The target was a bacterial 2-deoxy-D-gluconate 3-dehydrogenase.

Target sequence: MSLFDLSGKVTIVTGAGRGIGKSIALGMAEAGSNIVLCSRTESELEQVAEEINGRGADVFAVPCDVTKREDIQRVVDLTVERFERIDTLINNAGMTIKMPAVDFTLEDWNKVLSINLTGAFLFAQAVGKQMIKQKQGKIINISSIAAETALTGSVAYCASKGGVDMVTKVLAVEWAKYGINVNGIAPAYIETPLVEAVKETRSGFEERVKERTPLGRLGSPEEIVGAAIYLASDCSSYVTGETIKVDGGWTALGL

Starting minibinder sequence: MTEDEKYLKQLRKVLKVLLEEGDAQTVDFLSDEMEELPDDDEDNEEINEVVREIKRIFRRFPF

Structure prediction before any mutation:
Amino acid sequence: MSLFDLSGKVTIVTGAGRGIGKSIALGMAEAGSNIVLCSRTESELEQVAEEINGRGADVFAVPCDVTKREDIQRVVDLTVERFERIDTLINNAGMTIKMPAVDFTLEDWNKVLSINLTGAFLFAQAVGKQMIKQKQGKIINISSIAAETALTGSVAYCASKGGVDMVTKVLAVEWAKYGINVNGIAPAYIETPLVEAVKETRSGFEERVKERTPLGRLGSPEEIVGAAIYLASDCSSYVTGETIKVDGGWTALGL
Amino acid sequence: MTEDEKYLKQLRKVLKVLLEEGDAQTVDFLSDEMEELPDDDEDNEEINEVVREIKRIFRRFPF
Repeated sequence: MSLFDLSGKVTIVTGAGRGIGKSIALGMAEAGSNIVLCSRTESELEQVAEEINGRGADVFAVPCDVTKREDIQRVVDLTVERFERIDTLINNAGMTIKMPAVDFTLEDWNKVLSINLTGAFLFAQAVGKQMIKQKQGKIINISSIAAETALTGSVAYCASKGGVDMVTKVLAVEWAKYGINVNGIAPAYIETPLVEAVKETRSGFEERVKERTPLGRLGSPEEIVGAAIYLASDCSSYVTGETIKVDGGWTALGL
Repeated sequence: MTEDEKYLKQLRKVLKVLLEEGDAQTVDFLSDEMEELPDDDEDNEEINEVVREIKRIFRRFPF
């Protein structure tokens, strides 16, 4: 039995219809976990669920707006009804609005924070109530190097990810007595389908990323998935309140 | 294929992938790069329209 075998576990993934969330869902299923897929777009979830079912993992999809407590509670209730437990929550749902700080509207600011920060907390709160009854659980918040490094035009996004990192720490401290670990993953540039498409039109972009990154390359989705599996496994039982940077050394480099 | 036709094909692929596979983290990281794309070529309004649509989505990515 692998130290990272998740057979019999139950994992909820938000923002699971595309991008890093989809990759994590597929990888957790490959490690043996049963999967609950959440996003606002039902058709995207059905596609991912089909990919997982073709691999023999138990999966179902629930449309969910992470800003709505009733949607979140429905996901928790359906998960417990089917599996009687929740072992892992992956908080990955997010959005971004890019605007110079001087022109950023309060409405757009609130929209970014409501999804990235408030939604992540509300989901962790609802799942945490179940995990407290179980006296065990793993919560993994997908952050970003933007929580620690500035990006022009991204004031709300950066603020939301900095806030997520502090939610991680507070919940880790408060819920440690219940055997719940709360951690984060902070990716840098990851080779997603969108990055691949952009590279064909913007060849200088890749060179700048490689020069700035000590490992000299972009990361792969599998390199994010590995961190998620580790943090979901019993191998990380003494790790809590930590956000793992999967960034090829980006944030470690000063000059 | 002309250089403009090749470029337009590449831009339409970016738009397709953005709509089908885009994620907020990647969009946020790429926004400055995509904002630098020219969108006012007097000789090719079709390229301009696709670039403007790409920029519009990058600026306000819905998921």

All structures, and every verdict on whether a substitution helped binding, were computed rather than measured.

The first mutant made G22W+Q25V+D28K+F29I in the starting design, the initial parent. Binder G22, Q25 and F29 had hydrogen-bonded to target R18, P187 and Y189, respectively, and D28 to target T96 and S154. The predicted effect was strongly negative. No reliable binding mode emerged, and although lost hydrogen bonds may have contributed, no single substitution could be blamed.

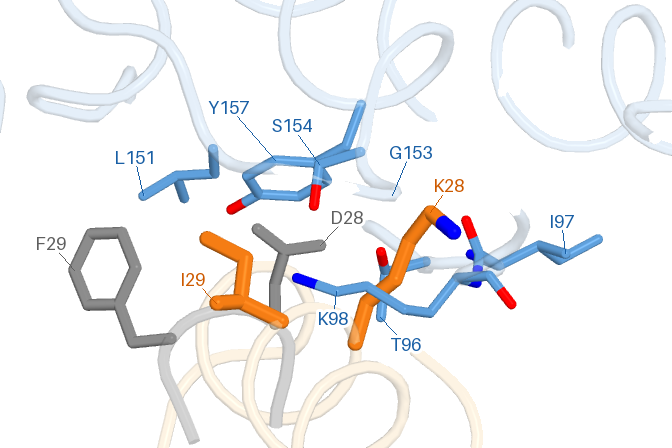
F29I and D28K overlaid on the parent's pose, with old side chains gray, new ones orange and target residues, including T96, L151, S154 and Y157, blue. These views use one predicted model apiece and draw its polar contacts as dashes; the description keeps to bonds found in a majority of the models.

L30I+R60L changed a leucine lying against target L194, V195, V198 and F205, and an arginine salt-bridged to target D108. The pair had a negative predicted effect and left the binder's placement uncertain. Isoleucine's branch near the backbone may have fitted poorly, or the salt bridge may have been missed.

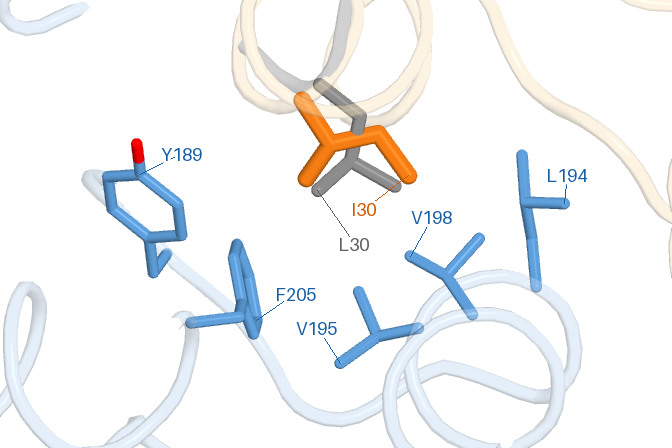
L30I beside target L194, V195, V198 and F205.

In V17T+S31N, the old valine had rested on target P193, L194 and A197, and the serine on target K98. The predicted effect was neutral, and the parent was retained. Both new residues kept the same partners, suggesting that these sites tolerated modest changes in size or polarity.

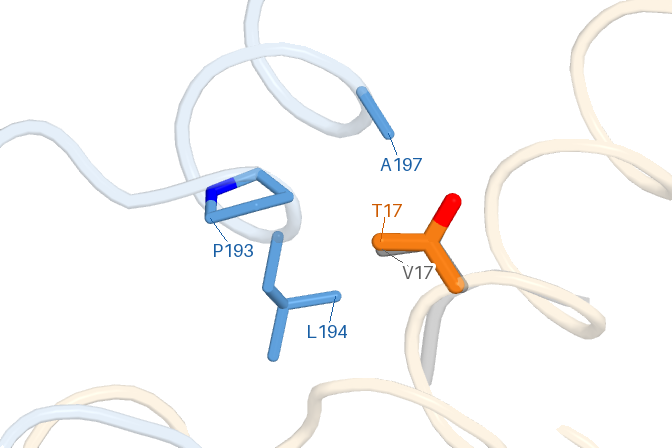
V17T with target P193, L194 and A197.

T26V exchanged a hydroxyl for a methyl group in a residue that hydrogen-bonded to target T192 and touched L194. Its predicted effect was sharply negative, and the complex could not be modelled with confidence. Because valine and threonine are nearly the same shape, the hydroxyl's polarity probably mattered.

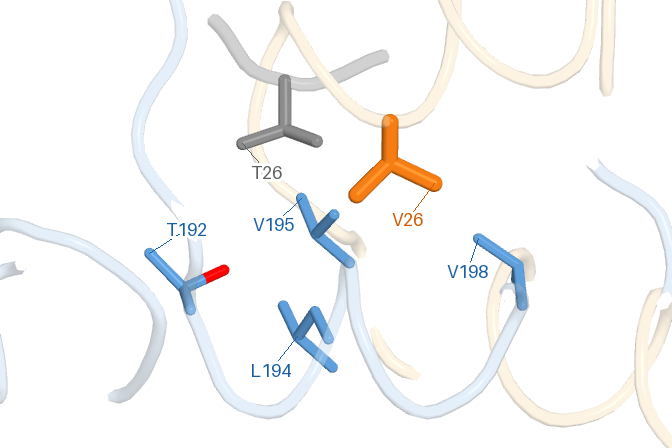
T26V near target T192 and L194.

Q25H+F29M altered the binder's second helix, where Q25 bonded to the backbone of target P187 and F29 lay against target I145, L151, A188 and Y189. The predicted effect was positive, and this mutant became the parent. H25 additionally reached target I20, S144 and A188, hydrogen-bonding to the A188 backbone, while M29 kept the phenylalanine's partners except L151. The histidine ring may have filled its site better, although the substitutions were not tested apart. Binder T26 lost its bond to target T192 in this model, so that bond alone may not explain the T26V result.

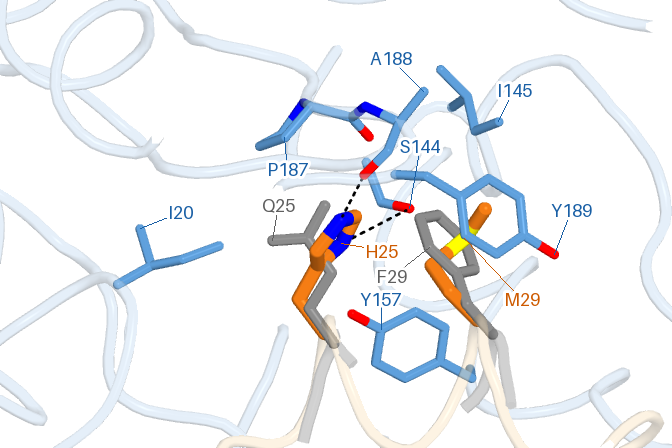
Q25H and F29M among target I20, S144, I145, P187, A188 and Y189.

Next came E21D+G22Y+R59Y+R60Y. Binder E21 had touched target P193, G22 and R59 had used their backbones to bond to target R18 and K98, and R60 had paired with target D108. Together the substitutions had a strongly negative predicted effect, with no dependable pose. Tyrosine may have strained the loop at position 22, since glycine permits turns that other residues resist.

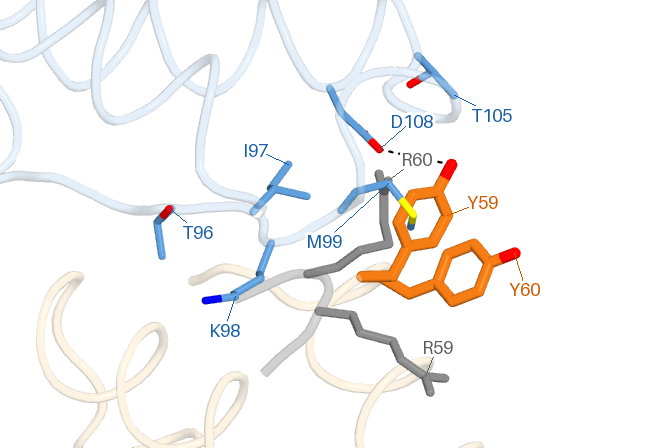
R59Y and R60Y near target I97, K98 and D108.

E21R+G22P+D23L+R59M replaced residues that contacted target P193, R18, G19 and K98, respectively. Here too the predicted effect was heavily negative, and the binder found no convincing position. Proline's rigidity could have distorted the loop, but G22 was never changed alone.

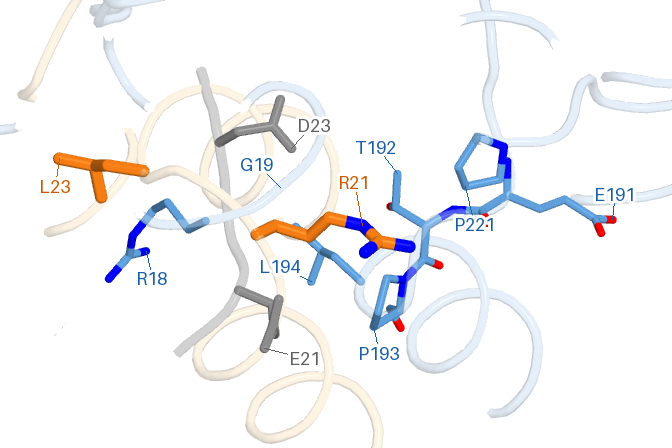
E21R and D23L overlaid on the parent's pose, near target R18, G19 and P193.

Y7E replaced a first-helix tyrosine that only grazed target T201. With a positive predicted effect, it was carried forward. E7 made no lasting target contact, but the binder's distant F63 settled against target D65 and I115, and salt bridges along the second helix rearranged. Contacts at position 7 did not explain the gain.

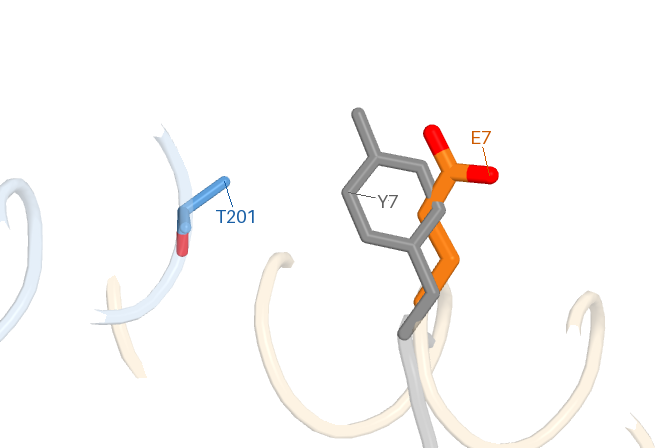
Y7E beside target T201.

L30W+F61N involved the leucine facing target L194, V195, V198 and F205, and a phenylalanine whose backbone bonded to that of target T96. The predicted effect proved strongly negative, leaving no trustworthy model of the interface. As with isoleucine, tryptophan may have been the wrong shape for the leucine's site, though F61N could also have contributed.

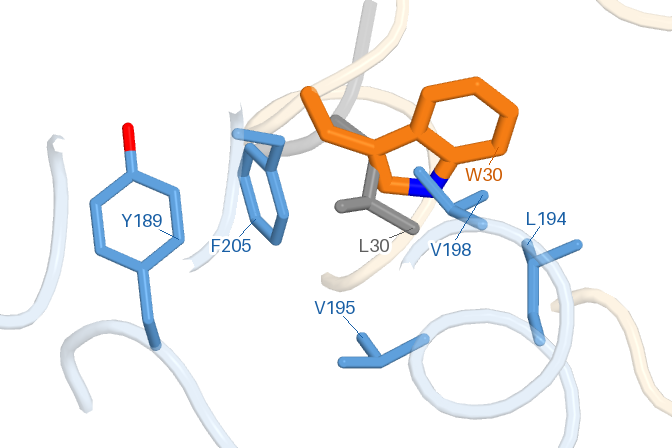
L30W with target L194, V195, V198 and F205.

Before K13R+D28F, the lysine had formed a salt bridge with target E200, while the aspartate had hydrogen-bonded to target T96 and S154 and touched Y157. This combination was negative in its predicted effect. R13 kept the bridge, and F28 lay against target A146, L151, S154 and Y157. The ring may not have repaid the lost hydrogen bonds in this setting, or K13R may have carried its own cost.

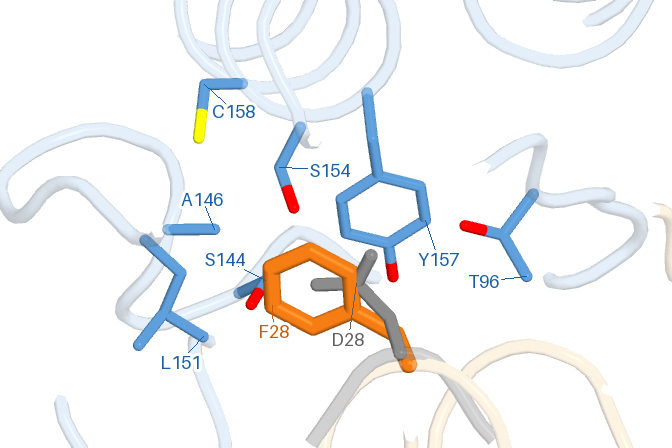
D28F among target T96, A146, L151, S154 and Y157.

Q10R+L19E+D28F+E33Y put the same phenylalanine in different company. Binder Q10 had brushed target E200 and T201, the L19 backbone had bonded to target R18, and E33 had formed salt bridges with target R202 and R208. The predicted effect was positive, making this the new parent. R10 hydrogen-bonded to the backbone of target E200, E19 preserved the leucine's backbone bond, and Y33 nestled against target Y189, F205, R208 and V209. F28 sat much as in the previous mutant, now also touching target T96. The difference therefore probably came from its companions, perhaps the tyrosine covering a largely hydrophobic patch.

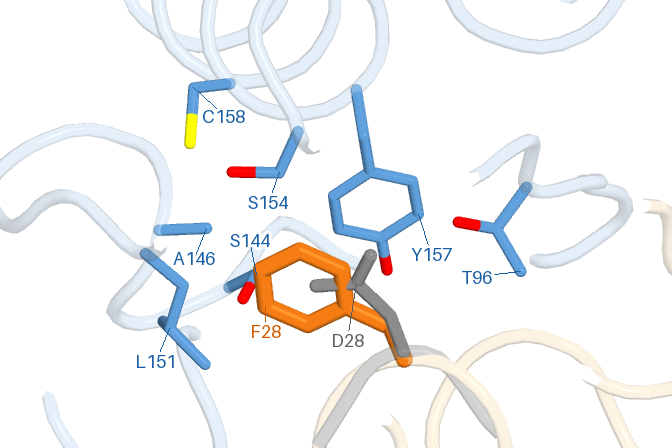
D28F surrounded by target T96, A146, L151, S154 and Y157.

F28M+R59K+F61I+F63Y changed that new ring and the binder's tail. There, R59 and F61 had made backbone bonds with target K98 and T96, and F63 had touched target R40, D65, V66, M95 and I115. A negative predicted effect followed. The backbone bonds survived, but M28 no longer reached target A146, and Y63 lost target M95 while gaining a bond to the V66 backbone. Poorer hydrophobic fit was one possible cause.

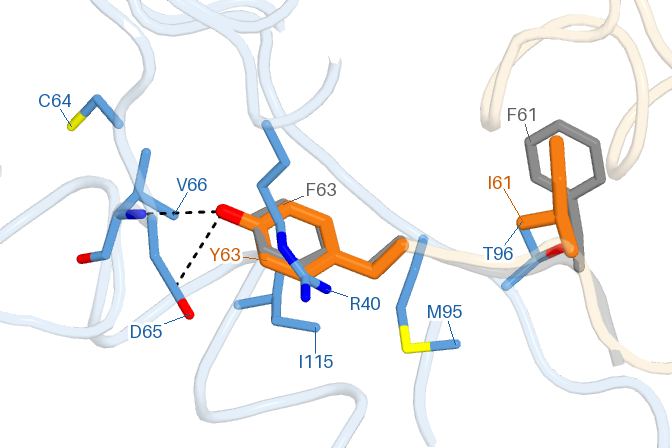
F61I and F63Y near target R40, D65, V66, M95, T96 and I115.

In V14A+E21L+V27L+F61H, the original V14 had leaned on target A197 and V198, E21 on target P193, and V27 on target T96, which also bonded to the F61 backbone. The predicted effect was large and negative. H61 kept its backbone bond, but A14, L21 and L27 only skimmed the target, suggesting that close fit mattered more than hydrophobicity alone.

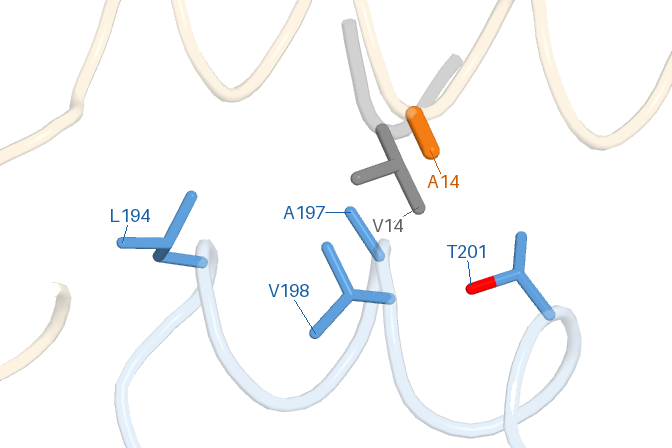
V14A facing target A197, V198 and T201.

Y33D changed only the tyrosine lying against target Y189, F205, R208 and V209. On its own, it had a strongly negative predicted effect. D33 formed a salt bridge with target R208 and still touched F205, but lost Y189 and V209. This patch apparently rewarded a large ring more than a short, charged side chain.

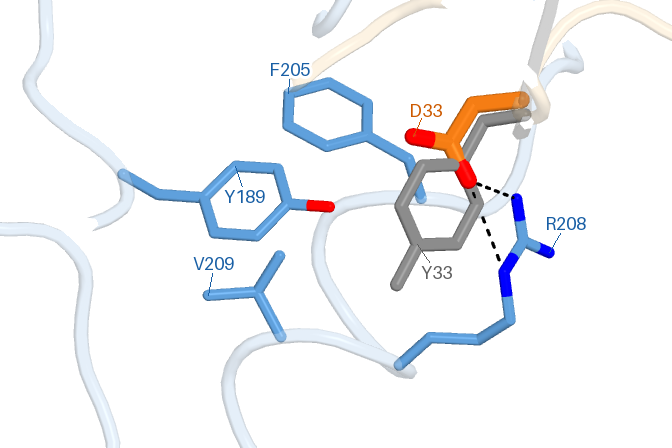
Y33D with target Y189, F205, R208 and V209.

T26L returned to the threonine, which in this parent again hydrogen-bonded to target T192 and touched L194. The predicted effect was severely negative. L26 met target T192 without a hydrogen bond. Taken with T26V, this suggested a preference for a small polar residue.

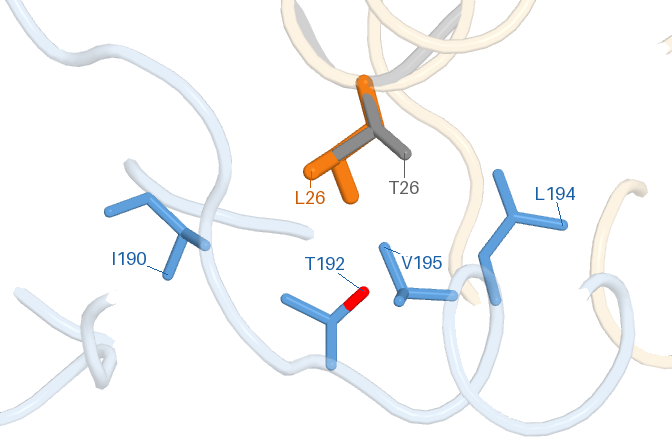
T26L near target I190, T192, L194 and V195.

E20Y replaced a glutamate at the fringe of the interface, in faint contact with target R18 and E44. Its predicted effect was negative. Y20 scarcely reached target R18, while binder D4 and E7 lost bonds to target R202. Local contacts offered no clear explanation.

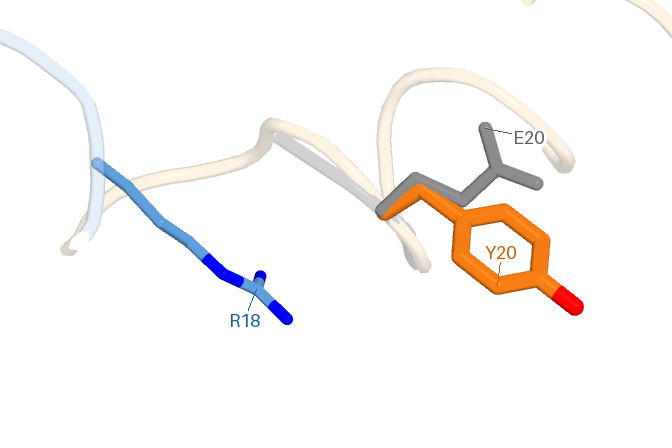
E20Y beside target R18.

R10K+A24Q+F61L+F63K changed the arginine bonded to target E200, an alanine against target G94 and M95, and the tail phenylalanines at target T96 and around V66. The predicted effect came out strongly negative. Q24 gained hydrogen bonds to target N92, Y157 and K161, but K10 lost the arginine's bond, and neither L61 nor K63 stayed in contact. Release of the tail may have outweighed the new bonds.

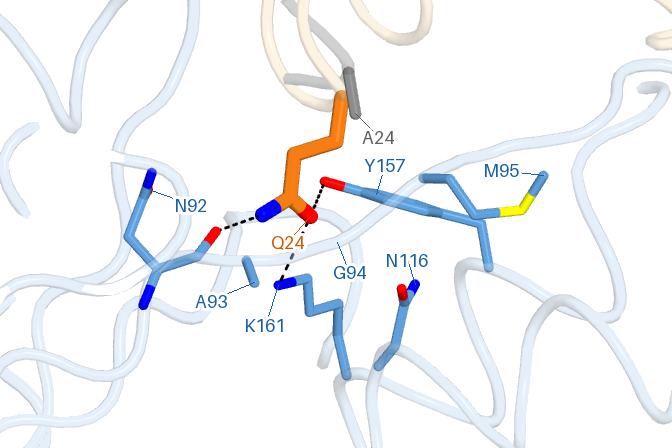
A24Q among target N92, G94, M95, Y157 and K161.

The best design carried Y7E+Q10R+L19E+Q25H+D28F+F29M+E33Y. Relative to the start, the predicted effect was strongly positive, and the interface was modelled with confidence.

Final sequence: MTEDEKELKRLRKVLKVLEEEGDAHTVFMLSDYMEELPDDDEDNEEINEVVREIKRIFRRFPF

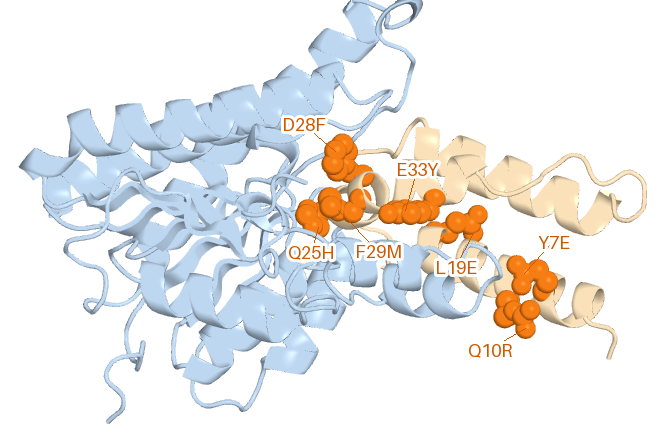
The final complex, with the target pale blue, the binder pale orange and side chains that differ from the start as orange spheres.

Overall, the predictions favored an interface built around the binder's second helix. The clearest preferences, each isolated by single substitutions, were for small, polar T26 beside target T192 and aromatic Y33 against target Y189, F205 and V209. Evidence from combined substitutions supported histidine at 25 for bonding to the target backbone near A188, and well-fitting hydrophobic residues at 28, 29 and 30, facing target Y157, I145 and V198, respectively.

Beyond that helix, the predictions favored glutamate over tyrosine at peripheral binder positions 7 and 20. More tentatively, they favored keeping valine at 14, glycine in the loop at 22, and a tail with R60 paired to target D108 and phenylalanines at 61 and 63. The changes to avoid were nonpolar residues at 26, a short acid at 33, and combinations that disturbed the glycine loop, reshaped L30 or loosened the tail.